# Substitutions in a minibinder against a DUF4440 domain-containing protein

The target is a DUF4440 domain-containing protein from the Erythrobacter/Porphyrobacter group.

Target sequence: MKALLTAAALLTAAPLAAEPTPDRNAEEAAVVATVEAFMRGLAAKDAAAMRAQVTEPGFVAKVEERDGADRVGLIPMAQLIASVSSIPVPVSEPLHGEVVTVDGPVASVRADYDFIIDGKRSHCGVDIFTLMRIDGAWKIATITYSHLTTGCGAEQ

Starting binder sequence: MTVEEALELLEENRDKPDRIVDDGDFKIYFYKLLDDDGNEVHIQAFIDDDGDIDDDNALIFYKDGDKWHWVYGFI

Structure prediction before any mutation:
Amino acid sequence: MKALLTAAALLTAAPLAAEPTPDRNAEEAAVVATVEAFMRGLAAKDAAAMRAQVTEPGFVAKVEERDGADRVGLIPMAQLIASVSSIPVPVSEPLHGEVVTVDGPVASVRADYDFIIDGKRSHCGVDIFTLMRIDGAWKIATITYSHLTTGCGAEQ
Amino acid sequence: MTVEEALELLEENRDKPDRIVDDGDFKIYFYKLLDDDGNEVHIQAFIDDDGDIDDDNALIFYKDGDKWHWVYGFI
């Protein structure tokens, strides 16, 4: 009479890596890489390279003090890209002191900047980038920045 | 060069941009101008929906001798 082999397959649930959470350091590096690619595009006057790093639509906001009052500006990101890629002299915007925040599909980068025109600092300030992860790629949605012509520290 | 001097120069040449970028959402007129002393002035003028120059969004560079200077605008 037949021997019943009952193989109880214990499905040990190997712990599924149920949350393949990206390494936070890797996400922070990817966010910074997007911002730095945008700044390389700016220095190269490569409008297509800059557009590759941003959302459509996006915008840029500035606050500066002029004549004892705060002045505010707001332009489309696509306008900024067209503007800076058309400047008739070498320009660059080195960043330093980056502080990165990543929270799921959104991020920010706060950085000090110097704006260099023809090899000399024109002005400085703080850039605050906001970013979204879209289809696995980080894109800049906004840049909000301050603008100082005096009181800049040593160039980095 | 002051912002006011550059905008006056722009108004005198408003109808003769050297280049236009028209994105559909915005329009930028580019000017390569000279001041009264023959110094180069680069102006980018943003034209609003009414067809007026948006002075707050203009980008102005001025060449003094062999060096360019930012005068005004978003960068």
């Amino acid at each position: 009479m037949k021997a019943l082999l009952t193989a109880a397959a214990l499905l040990t649930a190997a712990p599924l890596a149920a949350e393949p959470t990206p390494d936070r350091n890797a996400e922070e590096a990817a966010v910074v890489a997007t911002v730095e690619a945008f700044m390389r595009g700016l220095a190269a006057k490569d409008a297509a390279a800059m557009r590759a790093q941003v959302t459509e639509p996006g915008f840029v906001a500035k606050v500066e003090e002029r004549d004892g009052a705060d002045r505010v500006g707001l332009i489309p990101m696509a306008q900024l890209i067209a503007s800076v890629s058309s400047i008739p002299v070498p320009v660059s915007e080195p960043l330093h002191g980056e502080v990165v925040t990543v929270d799921g599909p959104v991020a920010s980068v706060r950085a000090d900047y110097d704006f260099i025109i023809d090899g000399k600092r024109s002005h400085c300030g703080v850039d605050i980038f906001t970013l979204m992860r879209i289809d696995g790629a980080w894109k800049i949605a906004t840049i909000t920045y301050s603008h100082l012509t005096t009181g800049c520290g040593a160039e980095q | 060069m002051t912002v006011e001097e550059a905008l006056e120069l722009l108004e005198e040449n408003r109808d003769k941009p050297d280049r236009i970028v028209d994105d559909g959402d915005f329009k930028i007129y580019f000017y390569k101008l000279l001041d009264d002393d023959g110094n180069e002035v680069h102006i980018q003028a943003f034209i609003d929906d009414d067809g007026d120059i948006d002075d707050d969004n203009a980008l102005i560079f001025y060449k003094d001798g062999d060096k360019w200077h930012w005068v005004y605008g978003f960068i």

All structures and binding effects described here are computed predictions, not measurements.

## Arginine 19 to methionine, leucine 59 to alanine

Predicted binding affinity following these binder substitutions turns out lower, so the starting design remains the running best. Methionine cannot replace the hydrogen bond from Arg19 to the target's Ser86, and alanine no longer reaches the target's Ile87. Either loss could be responsible.

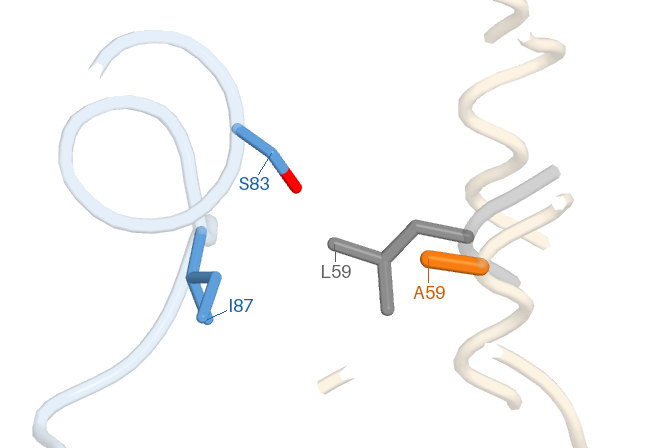
Leucine 59 to alanine beside target Ser83 and Ile87, with the old side chain gray, the new one orange and target residues blue. Dashes in these pictures mark polar contacts in a single prediction; the discussion ignores those that don't recur across predictions.

## Histidine 42 to tyrosine, asparagine 57 to histidine

When introduced into the binder, this pair improves predicted binding, and both substitutions are carried forward. Tyr42 still lies against the target's Pro88, and now hydrogen bonds to the backbone of target Ser86. In a binder loop, His57 keeps the contact with target Ile75 and adds a hydrogen bond to the backbone of target Leu74. Rings that both pack and offer a polar group seem to suit these sites, though new hydrogen bonds from binder Lys67 and Trp68 to target Asp118 may also help.

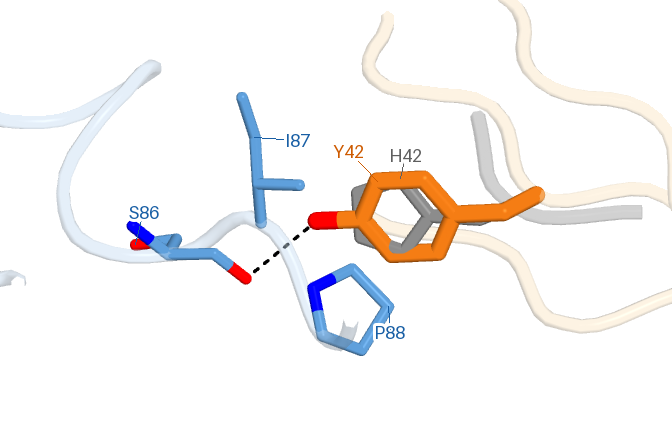
Histidine 42 to tyrosine beside target Ser86, Ile87 and Pro88.

## Aspartate 56 to isoleucine, phenylalanine 61 to leucine

Summary for this variant: a large predicted setback, and neither substitution is kept. Isoleucine removes the binder's salt bridge with target Arg71. Leu61 still meets target Ile117 but trades Ile87 and Val89 for Pro88. The binder also shifts, and its Arg19 and Tyr42 lose their hydrogen bonds to target Ser86, so the damage is hard to assign to either position.

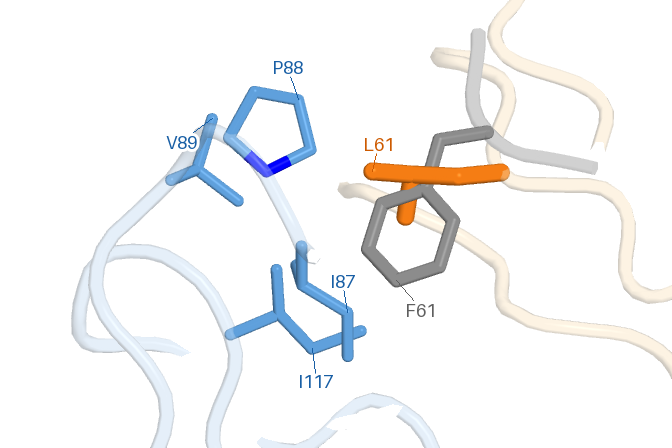
Phenylalanine 61 to leucine beside target Ile87, Pro88, Val89 and Ile117.

## Histidine 57 to isoleucine, phenylalanine 74 to leucine

Modelled affinity following these substitutions is essentially unchanged, and the running best stands. The binder's Ile57 loses the hydrogen bond to target Leu74 and only grazes target Ile75. Binder Leu74 gives up much of the ring's packing, including target Val60 and Lys62, but reaches Leu80 and takes over a backbone hydrogen bond to Tyr145. New packing from binder Trp70 and Ile75 may offset the losses.

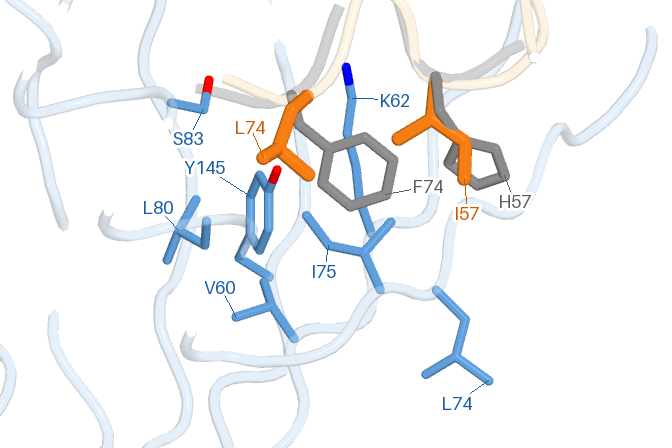
Phenylalanine 74 to leucine and histidine 57 to isoleucine, with target Val60, Lys62, Leu74, Ile75, Leu80, Ser83 and Tyr145.

## Arginine 19 to alanine, aspartate 23 to arginine, tyrosine 72 to glutamate

Introduced together, these substitutions impair predicted binding and are dropped. The binder's Glu72 replaces tyrosine's contacts with target Arg66 by salt bridges to Arg66 and Arg71, although it sits near the target's acidic Glu64. Meanwhile, binder Arg23 brings positive charge close to target Arg51, and Ala19 cannot bond to target Ser86. These costs plausibly outweigh the new ion pairs.

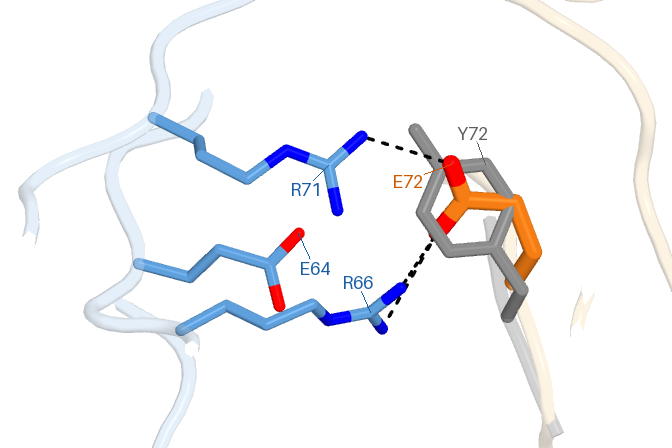
Tyrosine 72 to glutamate beside target Glu64, Arg66 and Arg71.

## Arginine 19 to phenylalanine, phenylalanine 30 to tyrosine

Summary for this pair: a predicted setback, leaving the running best in place. The binder's Tyr30 keeps its ring against target Ser86 and adds a hydrogen bond to it, while Phe19 loses one and finds no lasting contact. The exchange may be unequal, and binder Glu4 also ends up near the like charge of target Asp67.

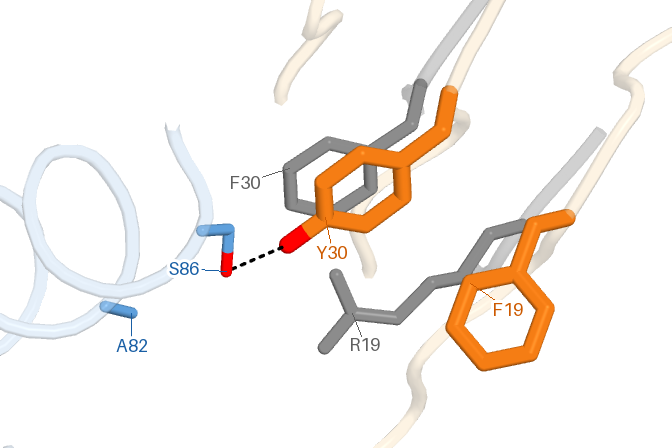
Phenylalanine 30 to tyrosine and arginine 19 to phenylalanine, with target Ala82 and Ser86.

## Phenylalanine 74 to methionine, isoleucine 75 to valine

Computed affinity following these substitutions at the binder's C terminus turns out higher, and both join the running best. Met74 covers most of the same target surface as phenylalanine, including Val60, Lys62 and Tyr145, exchanging Leu74 for Ala61. Its flexible chain may follow this surface more easily. Binder Val75 lets go of target Ile87 but retains the packing on Phe115 and the backbone hydrogen bonds to His123 and Tyr145.

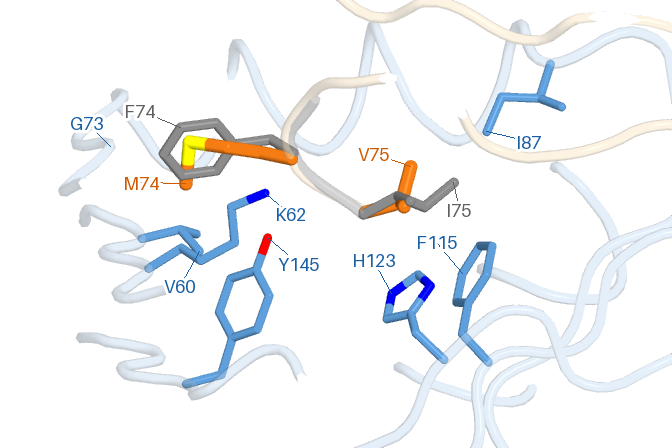
Phenylalanine 74 to methionine and isoleucine 75 to valine, with target Val60, Lys62, Gly73, Ile87, Phe115, His123 and Tyr145.

## Phenylalanine 46 to tyrosine, leucine 59 to phenylalanine, tryptophan 68 to glutamine

When introduced into the binder, this set greatly impairs predicted binding and is discarded. Tyr46 keeps target Gln79 but loses Ser83, and Gln68 leaves the nonpolar target Val89 for Asp118. Binder Phe59 reaches target Ile117 as well as Ile87. Lost hydrophobic cover or crowding by the larger ring could explain the result.

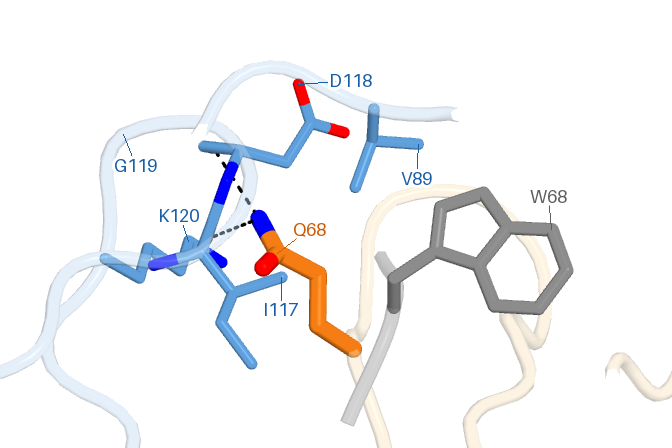
Tryptophan 68 to glutamine beside target Val89, Ile117, Asp118, Gly119 and Lys120.

## Arginine 19 to glutamine, methionine 74 to phenylalanine

Summary for this variant: a predicted setback, so it is not kept. Although polar, the binder's Gln19 does not maintain the hydrogen bond to target Ser86. The restored Phe74 regains target Leu74 but loses Val60 and Ala61. This fits a preference for methionine, without separating it from the loss of arginine.

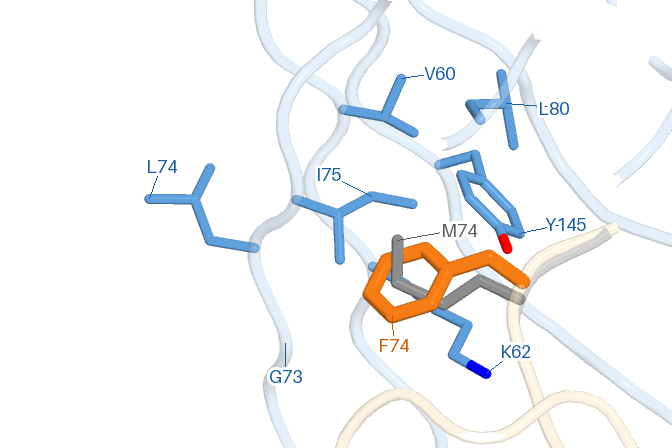
Methionine 74 to phenylalanine beside target Val60, Lys62, Gly73, Leu74, Ile75, Leu80 and Tyr145.

## Aspartate 66 to tyrosine, lysine 67 to arginine

Predicted affinity following these substitutions stays about the same, and neither is adopted. The binder's Asp66 only brushes target Asp118, and tyrosine finds no stable partner. Binder Arg67 exchanges a hydrogen bond to the backbone of target Asp118 for packing against the like-charged Lys120. This part of the interface appears tolerant.

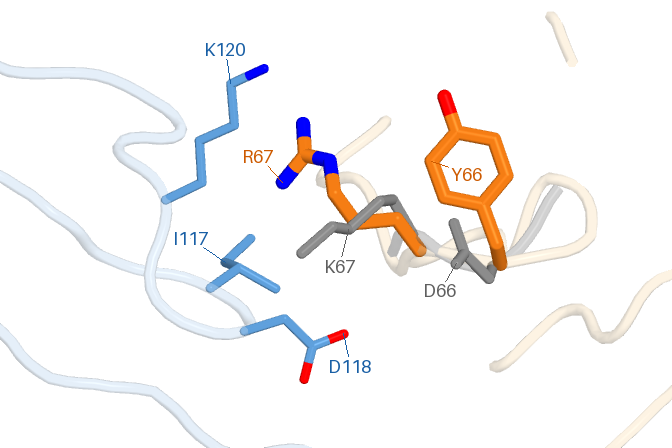
Lysine 67 to arginine and aspartate 66 to tyrosine, with target Ile117, Asp118 and Lys120.

## Phenylalanine 30 to serine, tyrosine 42 to phenylalanine, tryptophan 68 to methionine

In this binder, the three substitutions sharply impair modelled binding and are set aside. Ser30 no longer reaches target Ser86. Phe42 still rests on target Pro88 but lacks the hydroxyl that bonds to the Ser86 backbone, and binder Arg19 loses its bond to that serine too. Binder Met68 moves from target Val89 to Ile117. Stripping so much support from around the target's Ser86 is a likely cause.

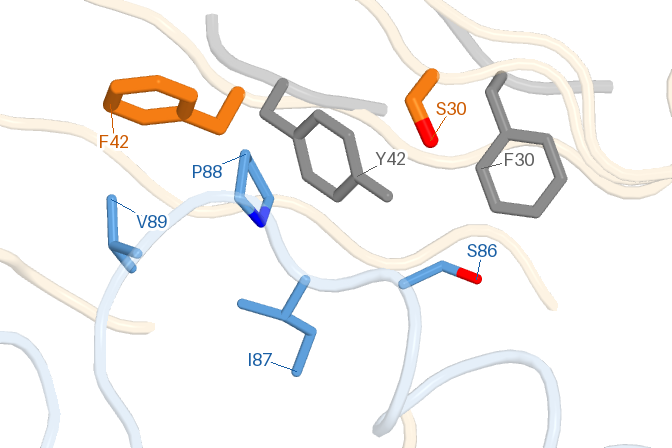
Tyrosine 42 to phenylalanine and phenylalanine 30 to serine, with target Ser86, Ile87, Pro88 and Val89.

## Arginine 19 to methionine, tyrosine 72 to aspartate, methionine 74 to tryptophan

Summary for this set: a large predicted setback, and the running best is unchanged. The binder's Trp74 retains only target Lys62 and Gly73, losing Val60, Ala61, Ile75 and Tyr145, which suggests that the indole is too bulky. Binder Asp72 pairs with target Lys62 but lies near Glu64, and Met19 again forfeits the hydrogen bond to target Ser86.

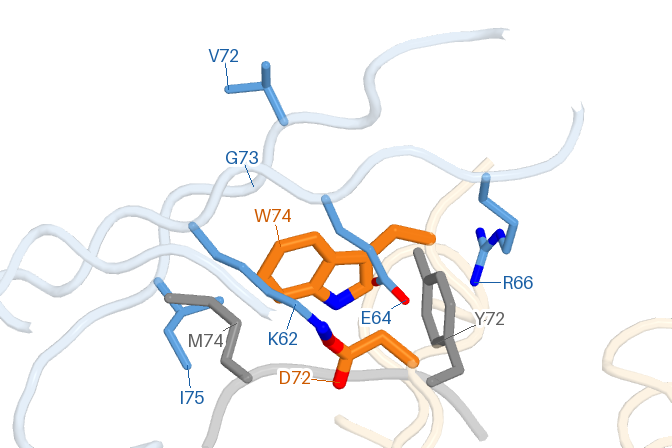
Methionine 74 to tryptophan and tyrosine 72 to aspartate, with the old binder laid onto the new pose beside target Lys62, Glu64, Arg66, Val72, Gly73 and Ile75.

## Glutamine 44 to glutamate, phenylalanine 61 to leucine, tryptophan 70 to leucine

Predicted affinity following these substitutions turns out higher, and all three are carried forward. The binder's Glu44 keeps a hydrogen bond to target Ser83 but loses the one to its backbone. Leu61 and Leu70 touch the target only lightly, where the rings had packed against its Ile87, Val89, Ile117 and His147. Binder Ile28 gains target Ala82 and His57 gains target Gly73, but the contacts do not readily explain the improvement. Leu61 also appeared in an earlier setback, so its effect may depend on the accompanying changes.

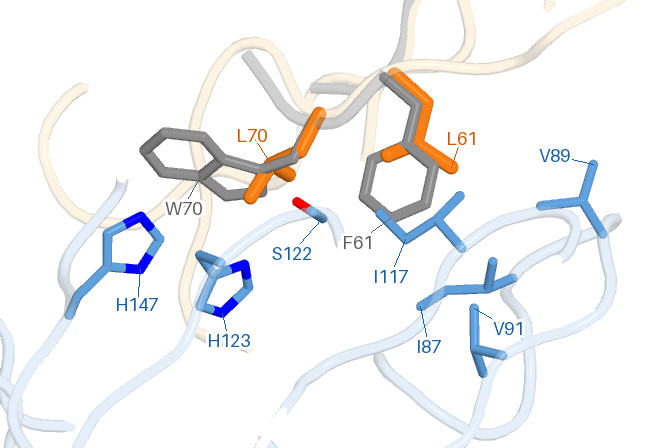
Tryptophan 70 to leucine and phenylalanine 61 to leucine, with target Ile87, Val89, Val91, Ile117, Ser122, His123 and His147.

## Aspartate 23 to glutamate, isoleucine 47 to valine, tyrosine 72 to aspartate

When introduced together, these substitutions improve predicted binding and become part of the running best. The binder's longer Glu23 reaches target Arg51 for a salt bridge and packs against Ala82, where aspartate had no lasting contact. Binder Asp72 pairs with target Lys62, Arg66 and Arg71, despite nearby Glu64. Position 47 stays out of the interface.

Charge complementarity probably contributes, even as binder Arg19 loses its bond to target Ser86. Asp72 is no guarantee, however: alongside Met19 and Trp74, it paired only with target Lys62 in a much poorer variant.

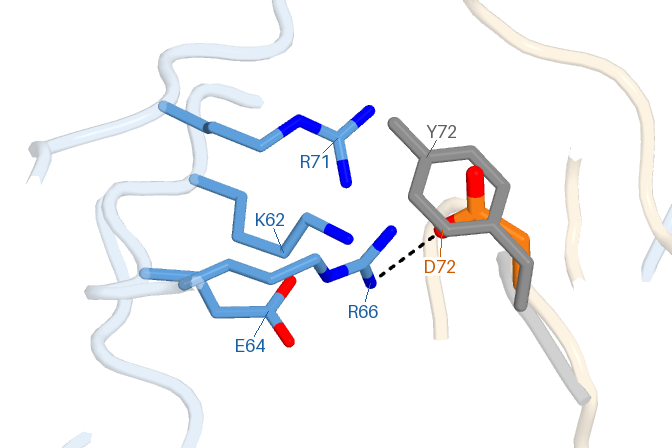
Tyrosine 72 to aspartate beside target Lys62, Glu64, Arg66 and Arg71.

## Phenylalanine 26 to isoleucine, tyrosine 42 to aspartate, aspartate 72 to glutamate

Summary for this variant: a large predicted setback, with nothing retained. The binder's Ile26 holds target Ala78 and Gln79 but loses Ala82. Asp42 scarcely reaches target Pro88 and makes no bond to the Ser86 backbone. Binder Glu72 moves clear of target Glu64 and keeps Arg66 and Arg71, but releases Lys62. Removing the aromatic rings may be the greater cost.

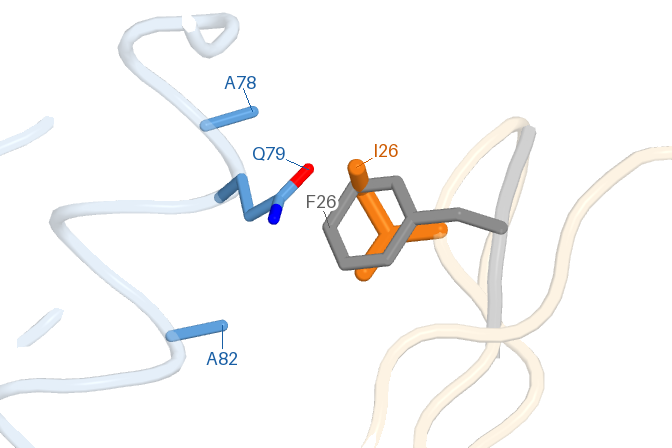
Phenylalanine 26 to isoleucine beside target Ala78, Gln79 and Ala82.

## Phenylalanine 30 to tyrosine, leucine 59 to asparagine, leucine 70 to tyrosine

Computed affinity following these substitutions turns out far lower, and they are dropped. The binder's Tyr30 gains a hydrogen bond to target Ser86, and Tyr70 packs against target Ile117, His123 and His147. Binder Asn59 abandons target Ile87 to bond with Ser83. The added contacts may not repay the burial of a polar amide in place of leucine.

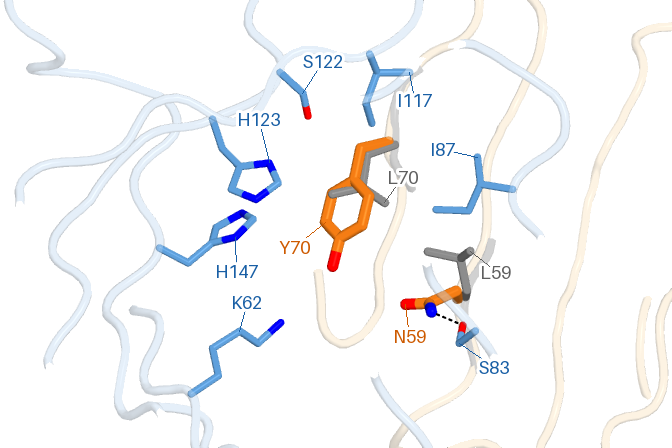
Leucine 70 to tyrosine and leucine 59 to asparagine, with target Lys62, Ser83, Ile87, Ile117, Ser122, His123 and His147.

## Arginine 19 to leucine, leucine 59 to phenylalanine

Introduced into the binder, this pair severely impairs predicted binding and is not kept. Position 19 has no stable target contact before or after, and Phe59 meets target Ile87 just as leucine does. Elsewhere, binder Phe46, His57 and Asp72 lose target Ile75, Gly73 and Lys62, respectively. The larger ring may push neighboring parts of the interface apart.

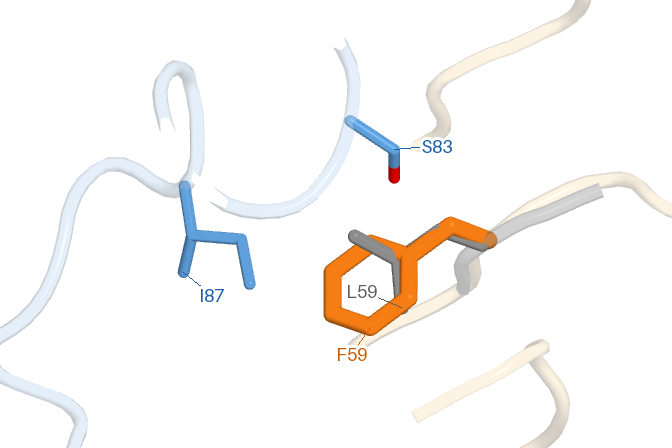
Leucine 59 to phenylalanine beside target Ser83 and Ile87.

## Phenylalanine 46 to serine, leucine 61 to tyrosine

Summary for this pair: a large predicted setback, so the running best holds. The binder's Phe46 spans target Ile75, Gln79 and Ser83, whereas serine only skims Gln79. Binder Phe26 also slips off target Ala78 and Ala82. Tyr61 packs more closely against target Ile87 and Ile117, but this apparently cannot compensate for loosening the grip on the target helix.

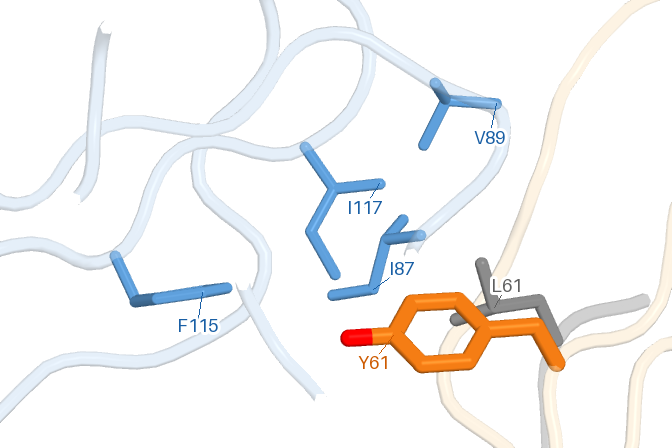
Leucine 61 to tyrosine beside target Ile87, Val89, Phe115 and Ile117.

## Tyrosine 42 to methionine, glutamate 44 to isoleucine, leucine 70 to lysine

Predicted affinity following these substitutions turns out much lower, and none is adopted. The binder's Met42 keeps target Pro88 but loses the bond to the Ser86 backbone. Ile44 gives up the hydrogen bond to target Ser83 and packs on Ser86 instead. Binder Lys70 touches target His123 and bonds to His147, seemingly too little to replace the polar contacts along the helix.

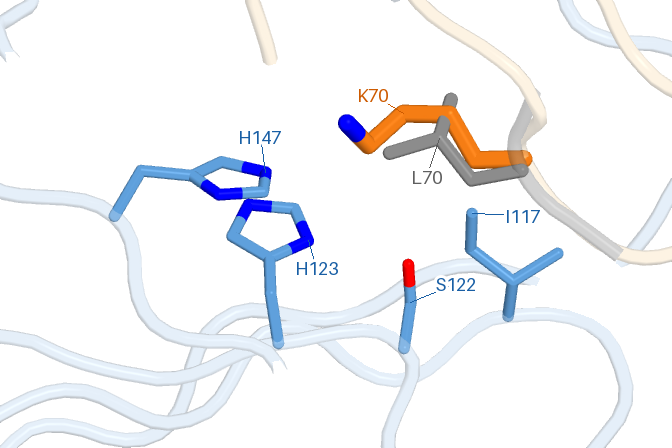
Leucine 70 to lysine beside target Ile117, Ser122, His123 and His147.

## What the target wants from a binder

The best design overall is the variant that introduces Glu23, Val47 and Asp72, while inheriting Tyr42, Glu44, His57, Leu61, Leu70, Met74 and Val75. It is predicted to bind far better than the starting design, with a confidently modelled interface.

Final binder sequence: MTVEEALELLEENRDKPDRIVDEGDFKIYFYKLLDDDGNEVYIEAFVDDDGDIDDDHALILYKDGDKWHLVDGMV

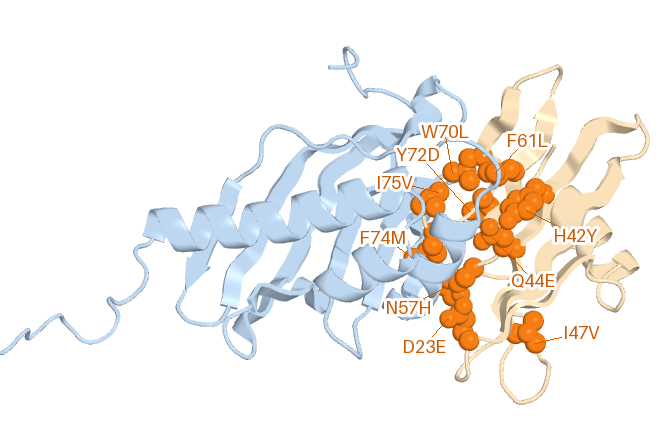
The whole final complex, with the target pale blue, the binder pale orange and side chains that differ from the start as orange spheres.

Because substitutions always come in groups, preferences at single positions remain inferences. Along the target helix from Ala78 to Ser86, the predictions favor phenylalanine at binder positions 26, 30 and 46, with hydrogen bonds from binder Tyr42 to the Ser86 backbone and from position 44 to Ser83. They favor leucine at binder position 59 against target Ile87, and tryptophan at 68 against target Val89. Leucine suffices at binder positions 61 and 70.

Acidic side chains are favored at binder position 23, facing target Arg51, and at 72, where aspartate can reach target Lys62, Arg66 and Arg71. Binder His57 both packs and bonds near target Leu74. At the binder's C terminus, the predictions favor flexible Met74 against target Val60 to Lys62, followed by Val75 with its backbone bonded to target His123 and Tyr145.

The predictions disfavor positive charge facing target Arg51, tryptophan at binder position 74, removal of the aromatic rings along the helix, and smaller, larger or polar replacements for binder Leu59. Binder Arg19 is also worth keeping: every variant that replaces it fares worse, although its hydrogen bond is absent from the final model.